Researcher: The target is a DUF910 family protein from Bacillales, with this sequence: MKSYFDVQQLLKRYGTVIYTGDRALDLELMEEEVNELNRMGMIDKQVFLQARIVLREEKRKAGS

The starting binder is a nanobody: QVQLVESGGGLVQAGGSLRLSCAASGFTGSPDLSGWYRQAPGKQRELVAAIDNGGITYYADFVKGRFTISRGNAKNTVYLQMNSLSVEDTAVYYCATDELYGGGLFGERYWGQGTQVTVSS

Where do they meet?

Modeller: On a mostly helical surface of the target. Binder Asp32 in CDR1 forms a salt bridge with target Arg52, and binder Asp98 in CDR3 forms one with target Arg56. CDR2 covers a hydrophobic patch around target Leu49 and Ile53, while CDR3 also reaches target Glu31 and Glu32. Numbering is sequential along each chain, not by an antibody scheme.

All structures and outcomes here are computed, so each verdict reflects a predicted interface rather than a measurement.

Researcher: What happens when binder Leu33 goes to Ile?

Modeller: The mutant comes out ahead in the prediction and becomes the baseline, the design that further mutations build on. Leu33 rests against target Arg52, whereas Ile33 also reaches target Leu49 and Arg56. Branching closer to the backbone may fit this surface better. Binder Asp32 gains a salt bridge to target Arg56, and binder Arg109 leaves that like charge to pair with target Glu57, though it now lies near target Arg60. The backbone of binder Gly107 loses its hydrogen bond to target Arg56.

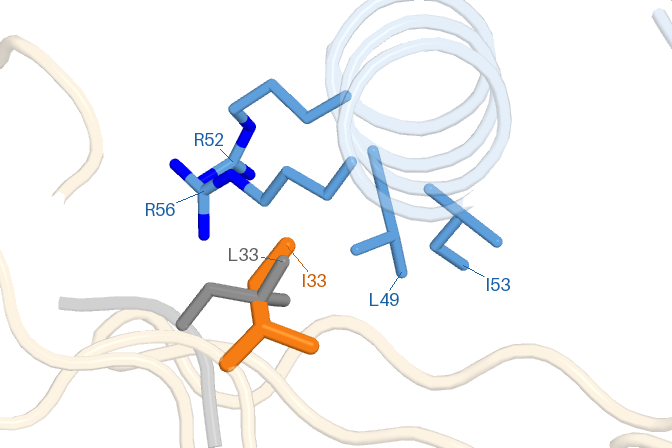
Leu33 to Ile beside target Leu49, Arg52, Ile53 and Arg56, with the old side chain gray, the new one orange and target residues blue. The close-ups each come from a single predicted structure, whose polar contacts are dashed; the text counts only contacts that most of the models share.

Researcher: And Asp98 to Pro, in CDR3?

Modeller: It is predicted to be severely damaging. Proline cannot replace the aspartate's salt bridge to target Arg56, and the nanobody no longer has a reliable placement. The lost charge, the constrained backbone or both could be responsible.

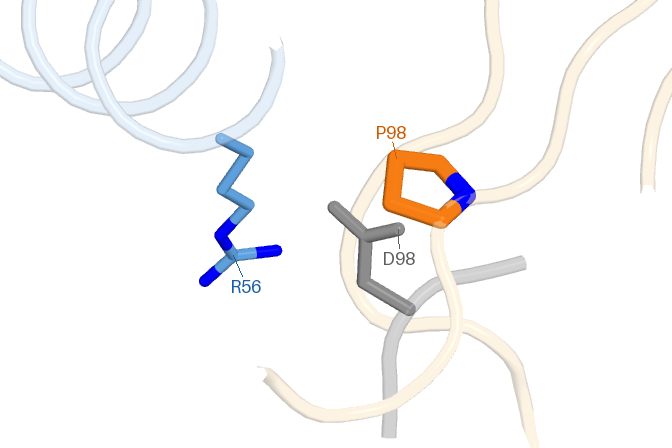
Asp98 to Pro, shown with target Arg56.

Researcher: How about Asp32 to Gly, Ile33 to Thr and Thr57 to Asn together?

Modeller: That mutant falls far behind in the prediction, with no dependable pose. In the baseline, Asp32 pairs with target Arg52 and Arg56, Ile33 lies against those arginines and target Leu49, and Thr57 only grazes target Gln46 and Leu49. Removing charge and hydrophobic surface from CDR1 is a plausible cause, but the effects cannot be separated.

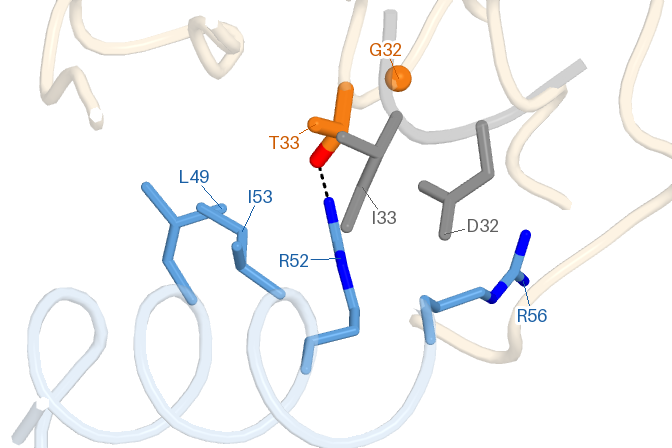
Ile33 to Thr and Asp32 to Gly near target Leu49, Arg52, Ile53 and Arg56.

Researcher: What does Asp32 to Tyr do alone?

Modeller: It makes a much poorer predicted binder. A neutral aromatic ring replaces the carboxylate that bridges target Arg52 and Arg56, and no convincing complex emerges. This suggests that the arginines need an acidic partner here.

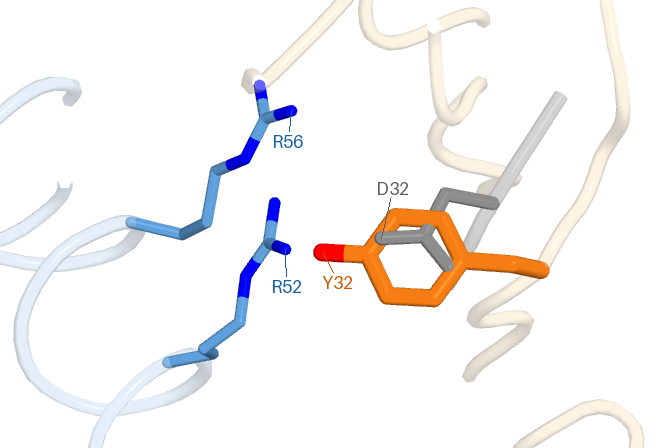
Asp32 to Tyr next to target Arg52 and Arg56.

Researcher: Suppose the mutations are Asp52 to Gly, Tyr58 to Arg and Asp98 to Leu.

Modeller: The combination underperforms badly in silico. It removes the salt bridges from binder Asp52 to target Arg52 and from binder Asp98 to target Arg56. It also puts a positive charge where binder Tyr58 covers target Leu49, Gln50 and Ile53. Any of these could hurt, and the mutant's pose is too uncertain to interpret.

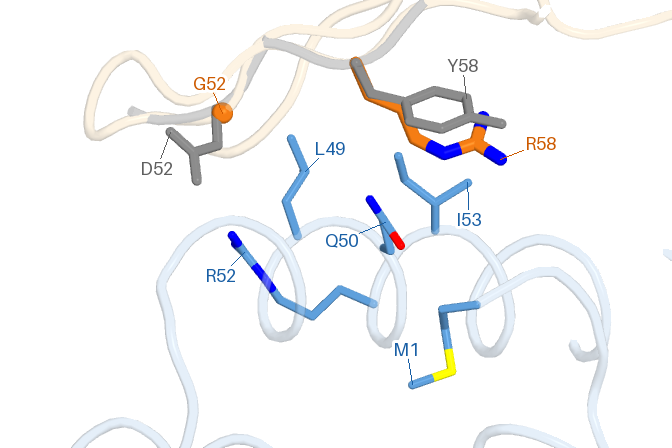
Tyr58 to Arg and Asp52 to Gly, laid onto the baseline pose, with target Leu49, Gln50, Arg52 and Ile53.

Researcher: What about Asp32 to Glu, Asp98 to Glu and Leu105 to His?

Modeller: Together they are predicted to be very damaging, and the binding position becomes unclear. The acids facing target Arg52 and Arg56 keep their charge but grow longer, which may misplace their carboxylates. However, histidine also replaces the leucine lying against target Glu32, so the loss cannot be pinned on the glutamates.

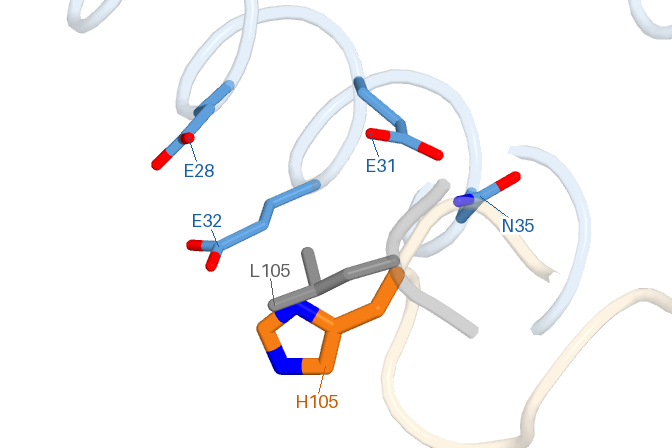
Leu105 to His among target Glu28, Glu31, Glu32 and Asn35.

Researcher: How does the binder fare with Ile33 to Trp, Tyr58 to Glu and Gly103 to Leu?

Modeller: It comes out behind the baseline in the prediction. Trp33 still touches target Leu49 and Arg56 but exchanges target Arg52 for Ile53. Glu58 keeps the tyrosine's packing partners and adds hydrogen bonds to target Gln46 and Gln50, while position 103 has no stable contact either way. Binder Gly107 regains its backbone hydrogen bond to target Arg56, but binder Asp32 loses its salt bridge to that residue, which may outweigh the gains.

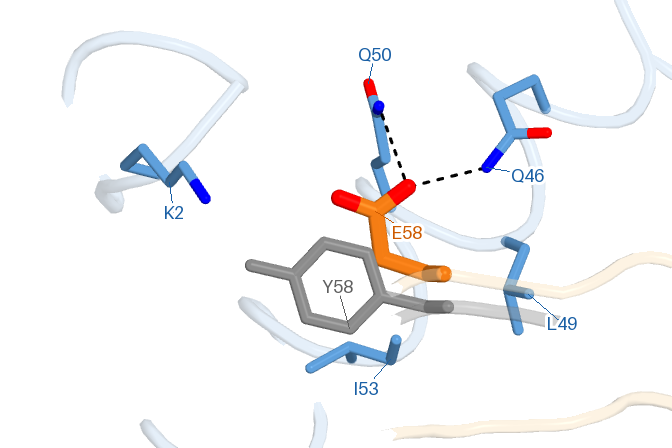
Tyr58 to Glu with target Lys2, Gln46, Leu49, Gln50 and Ile53.

Researcher: And Ile33 to Tyr by itself?

Modeller: This is a far poorer predicted binder. Isoleucine nestles against target Leu49, Arg52 and Arg56, whereas tyrosine yields no trustworthy arrangement. Its shape or hydroxyl may fit badly. Size alone is an incomplete explanation, since the mutant containing the larger tryptophan retains a pose.

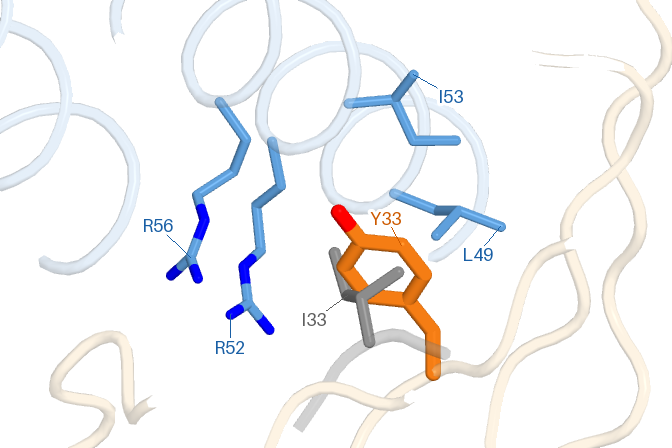
Ile33 to Tyr beside target Leu49, Arg52, Ile53 and Arg56.

Researcher: What is the effect of Asp32 to Trp?

Modeller: The mutant strongly underperforms in silico and cannot be placed with confidence. Like tyrosine, tryptophan can stack against arginine, but that apparently does not substitute for the salt bridges to target Arg52 and Arg56.

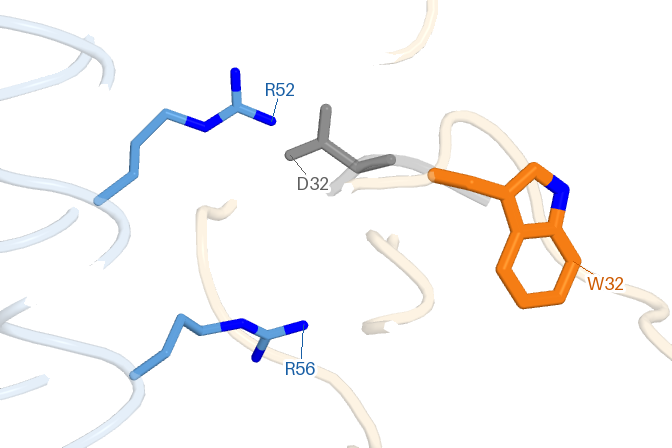
Asp32 to Trp, shown with target Arg52 and Arg56.

Researcher: What if Asp52 to Gly, in CDR2, is the only mutation?

Modeller: It is predicted to be highly damaging even alone. Glycine removes the salt bridge to target Arg52, and the modelled complex becomes unreliable. That arginine seems to need an acid from CDR2 as well as CDR1, although extra loop flexibility could contribute.

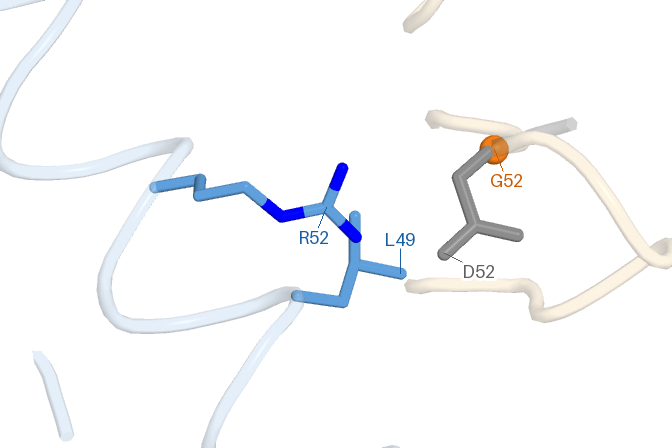
Asp52 to Gly, laid onto the baseline pose, near target Leu49 and Arg52.

Researcher: And Asp32 to Gln?

Modeller: It lands far behind in the prediction, again without a settled pose. Glutamine can form hydrogen bonds but cannot make the aspartate's salt bridges to target Arg52 and Arg56. Aromatic bulk is therefore unlikely to be the whole problem at this position, and charge and reach probably matter.

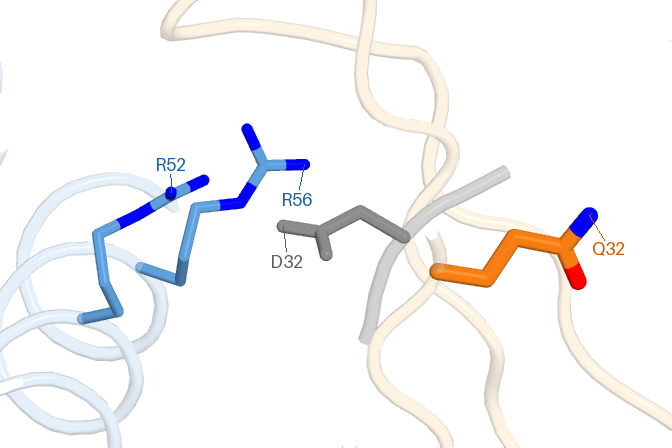
Asp32 to Gln next to target Arg52 and Arg56.

Researcher: What comes of Ile56 to Ala, in CDR2?

Modeller: The mutation is predicted to be advantageous and joins Ile33 in the baseline. Ile56 touches target Lys45, Gln46 and Leu49, and alanine gives up only Gln46. Meanwhile, binder Asp52 gains packing against target Leu49 and Arg52. The smaller side chain may let the loop settle closer around that salt bridge.

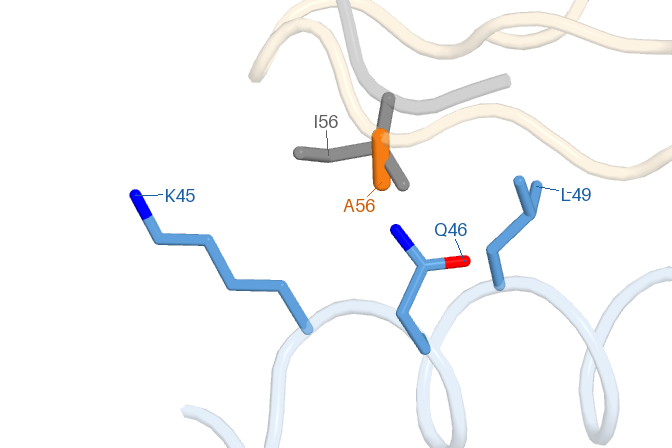
Ile56 to Ala with target Lys45, Gln46 and Leu49.

Researcher: How about Leu100 to Ala, in CDR3?

Modeller: That gives a poorer predicted binder. Leucine only brushes target Arg56, and alanine makes no lasting contact, so the contacts explain little. The leucine might help support the loop's shape.

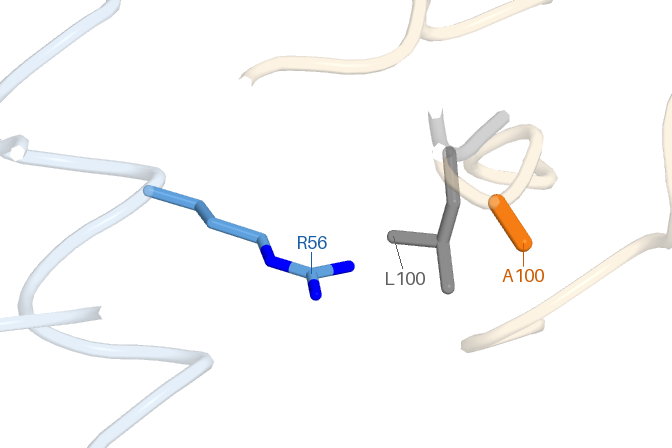
Leu100 to Ala near target Arg56.

Researcher: And Leu105 to Thr?

Modeller: It underperforms the baseline in silico. Leucine leans on target Glu32, but threonine has no consistent contact, and binder Ile33 also loses its packing against target Arg56. A shorter, more polar side chain probably covers the glutamate's carbon stem less well.

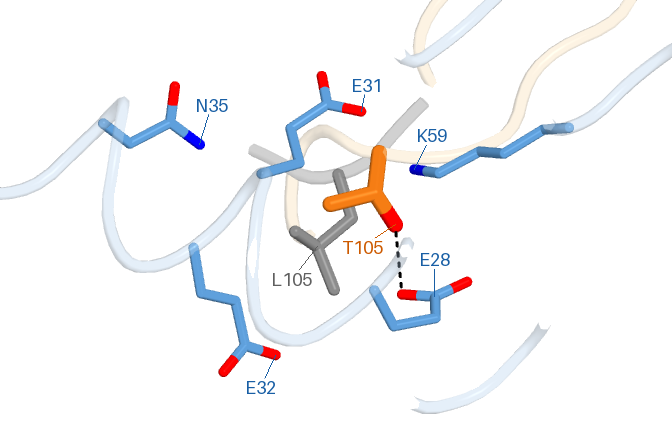
Leu105 to Thr with target Glu28, Glu31, Glu32, Asn35 and Lys59.

Researcher: What happens with Tyr101 to Thr, Gly102 to Pro and Leu105 to Ile?

Modeller: The mutant comes out far ahead in the prediction, and all three mutations enter the baseline. Where Leu105 touches target Glu32, Ile105 spans target Glu28, Glu31 and Glu32. New backbone hydrogen bonds link binder Gly104 to target Asn35 and binder Phe106 to target Glu31, though binder Ile33 loses contact with target Arg56.

Positions 101 and 102 have no persistent target contact before or after. Proline may stiffen the loop in a useful shape while isoleucine improves the fit, but no single mutation can take the credit.

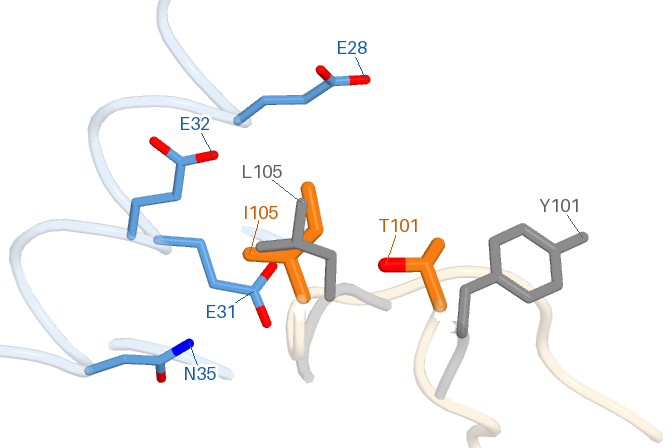
Leu105 to Ile and Tyr101 to Thr, shown with target Glu28, Glu31, Glu32 and Asn35.

Researcher: What about Asp52 to Trp, Ile105 to Asn and Phe106 to Trp?

Modeller: That set is predicted to be severely damaging and leaves no credible pose. It removes a salt bridge to target Arg52, puts a polar amide where isoleucine covers the target glutamates, and enlarges the ring lying against target Arg56 and Lys59. Given the result for Asp52 to Gly, losing the acid may be enough, but the other mutations could contribute.

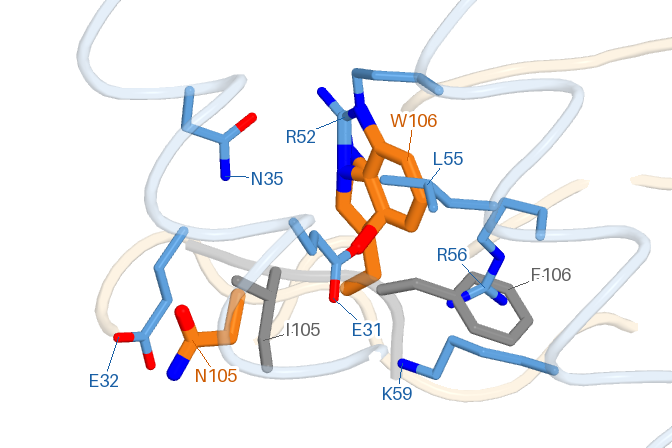
Phe106 to Trp and Ile105 to Asn among target Glu31, Glu32, Asn35, Arg52, Leu55, Arg56 and Lys59.

Researcher: And Arg109 to Asn, in CDR3?

Modeller: The result is a much poorer predicted binder. In this baseline Arg109 only skims target Arg56, and asparagine skims target Arg56 and Arg60. Binder Ile105 loses contact with target Glu28, but binder Tyr37 gains a hydrogen bond to target Glu57, and binder Tyr58 and Phe106 gain packing against target Gln50 and Glu31, respectively. These shifts do not account for so large a drop.

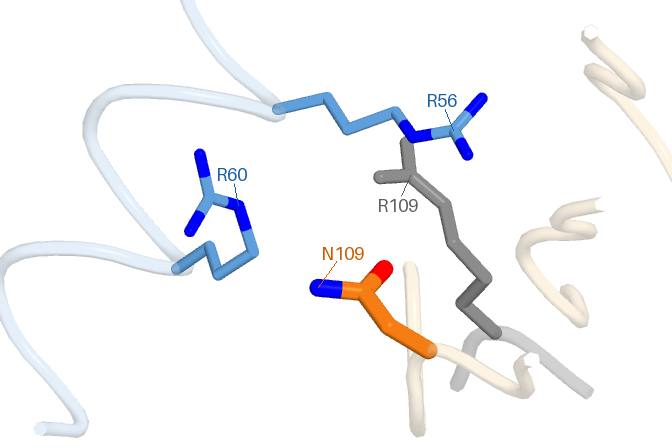
Arg109 to Asn beside target Arg56 and Arg60.

Researcher: Which design is best overall?

Modeller: The one carrying Leu33 to Ile, Ile56 to Ala, Tyr101 to Thr, Gly102 to Pro and Leu105 to Ile. It far outperforms the starting nanobody in silico, and its interface is predicted with confidence.

Its sequence is: QVQLVESGGGLVQAGGSLRLSCAASGFTGSPDISGWYRQAPGKQRELVAAIDNGGATYYADFVKGRFTISRGNAKNTVYLQMNSLSVEDTAVYYCATDELTPGGIFGERYWGQGTQVTVSS

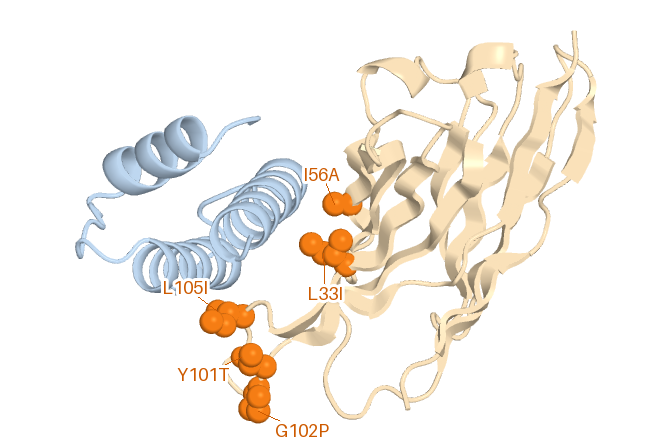
The whole final complex, with the target pale blue, the binder pale orange and side chains that differ from the start as orange spheres.

Researcher: So what does this target want from a binder?

Modeller: The predictions favor short acidic side chains around target Arg52 and Arg56, supplied by binder Asp32, Asp52 and Asp98. Beside them, they favor compact hydrophobic residues: isoleucine at binder position 33 against target Leu49 and Arg52, and alanine at binder position 56 against target Lys45 and Leu49. Binder Leu47 and Tyr58 cover target Ile53, and binder Asp61 pairs with target Lys2, though no mutant isolates their contributions.

In CDR3, the favored combination is Thr101, Pro102 and Ile105, with the isoleucine lying across target Glu28, Glu31 and Glu32. The neighboring binder backbone forms hydrogen bonds to target Glu31 and Asn35, and binder Phe106 rests on target Arg56 and Lys59.

On the binder, the predictions argue against neutral replacements for Asp32, Asp52 or Asp98, tyrosine at 33 and threonine at 105. They also favor keeping Leu100 and Arg109, whose replacements fare worse even though these residues make little direct contact with the target.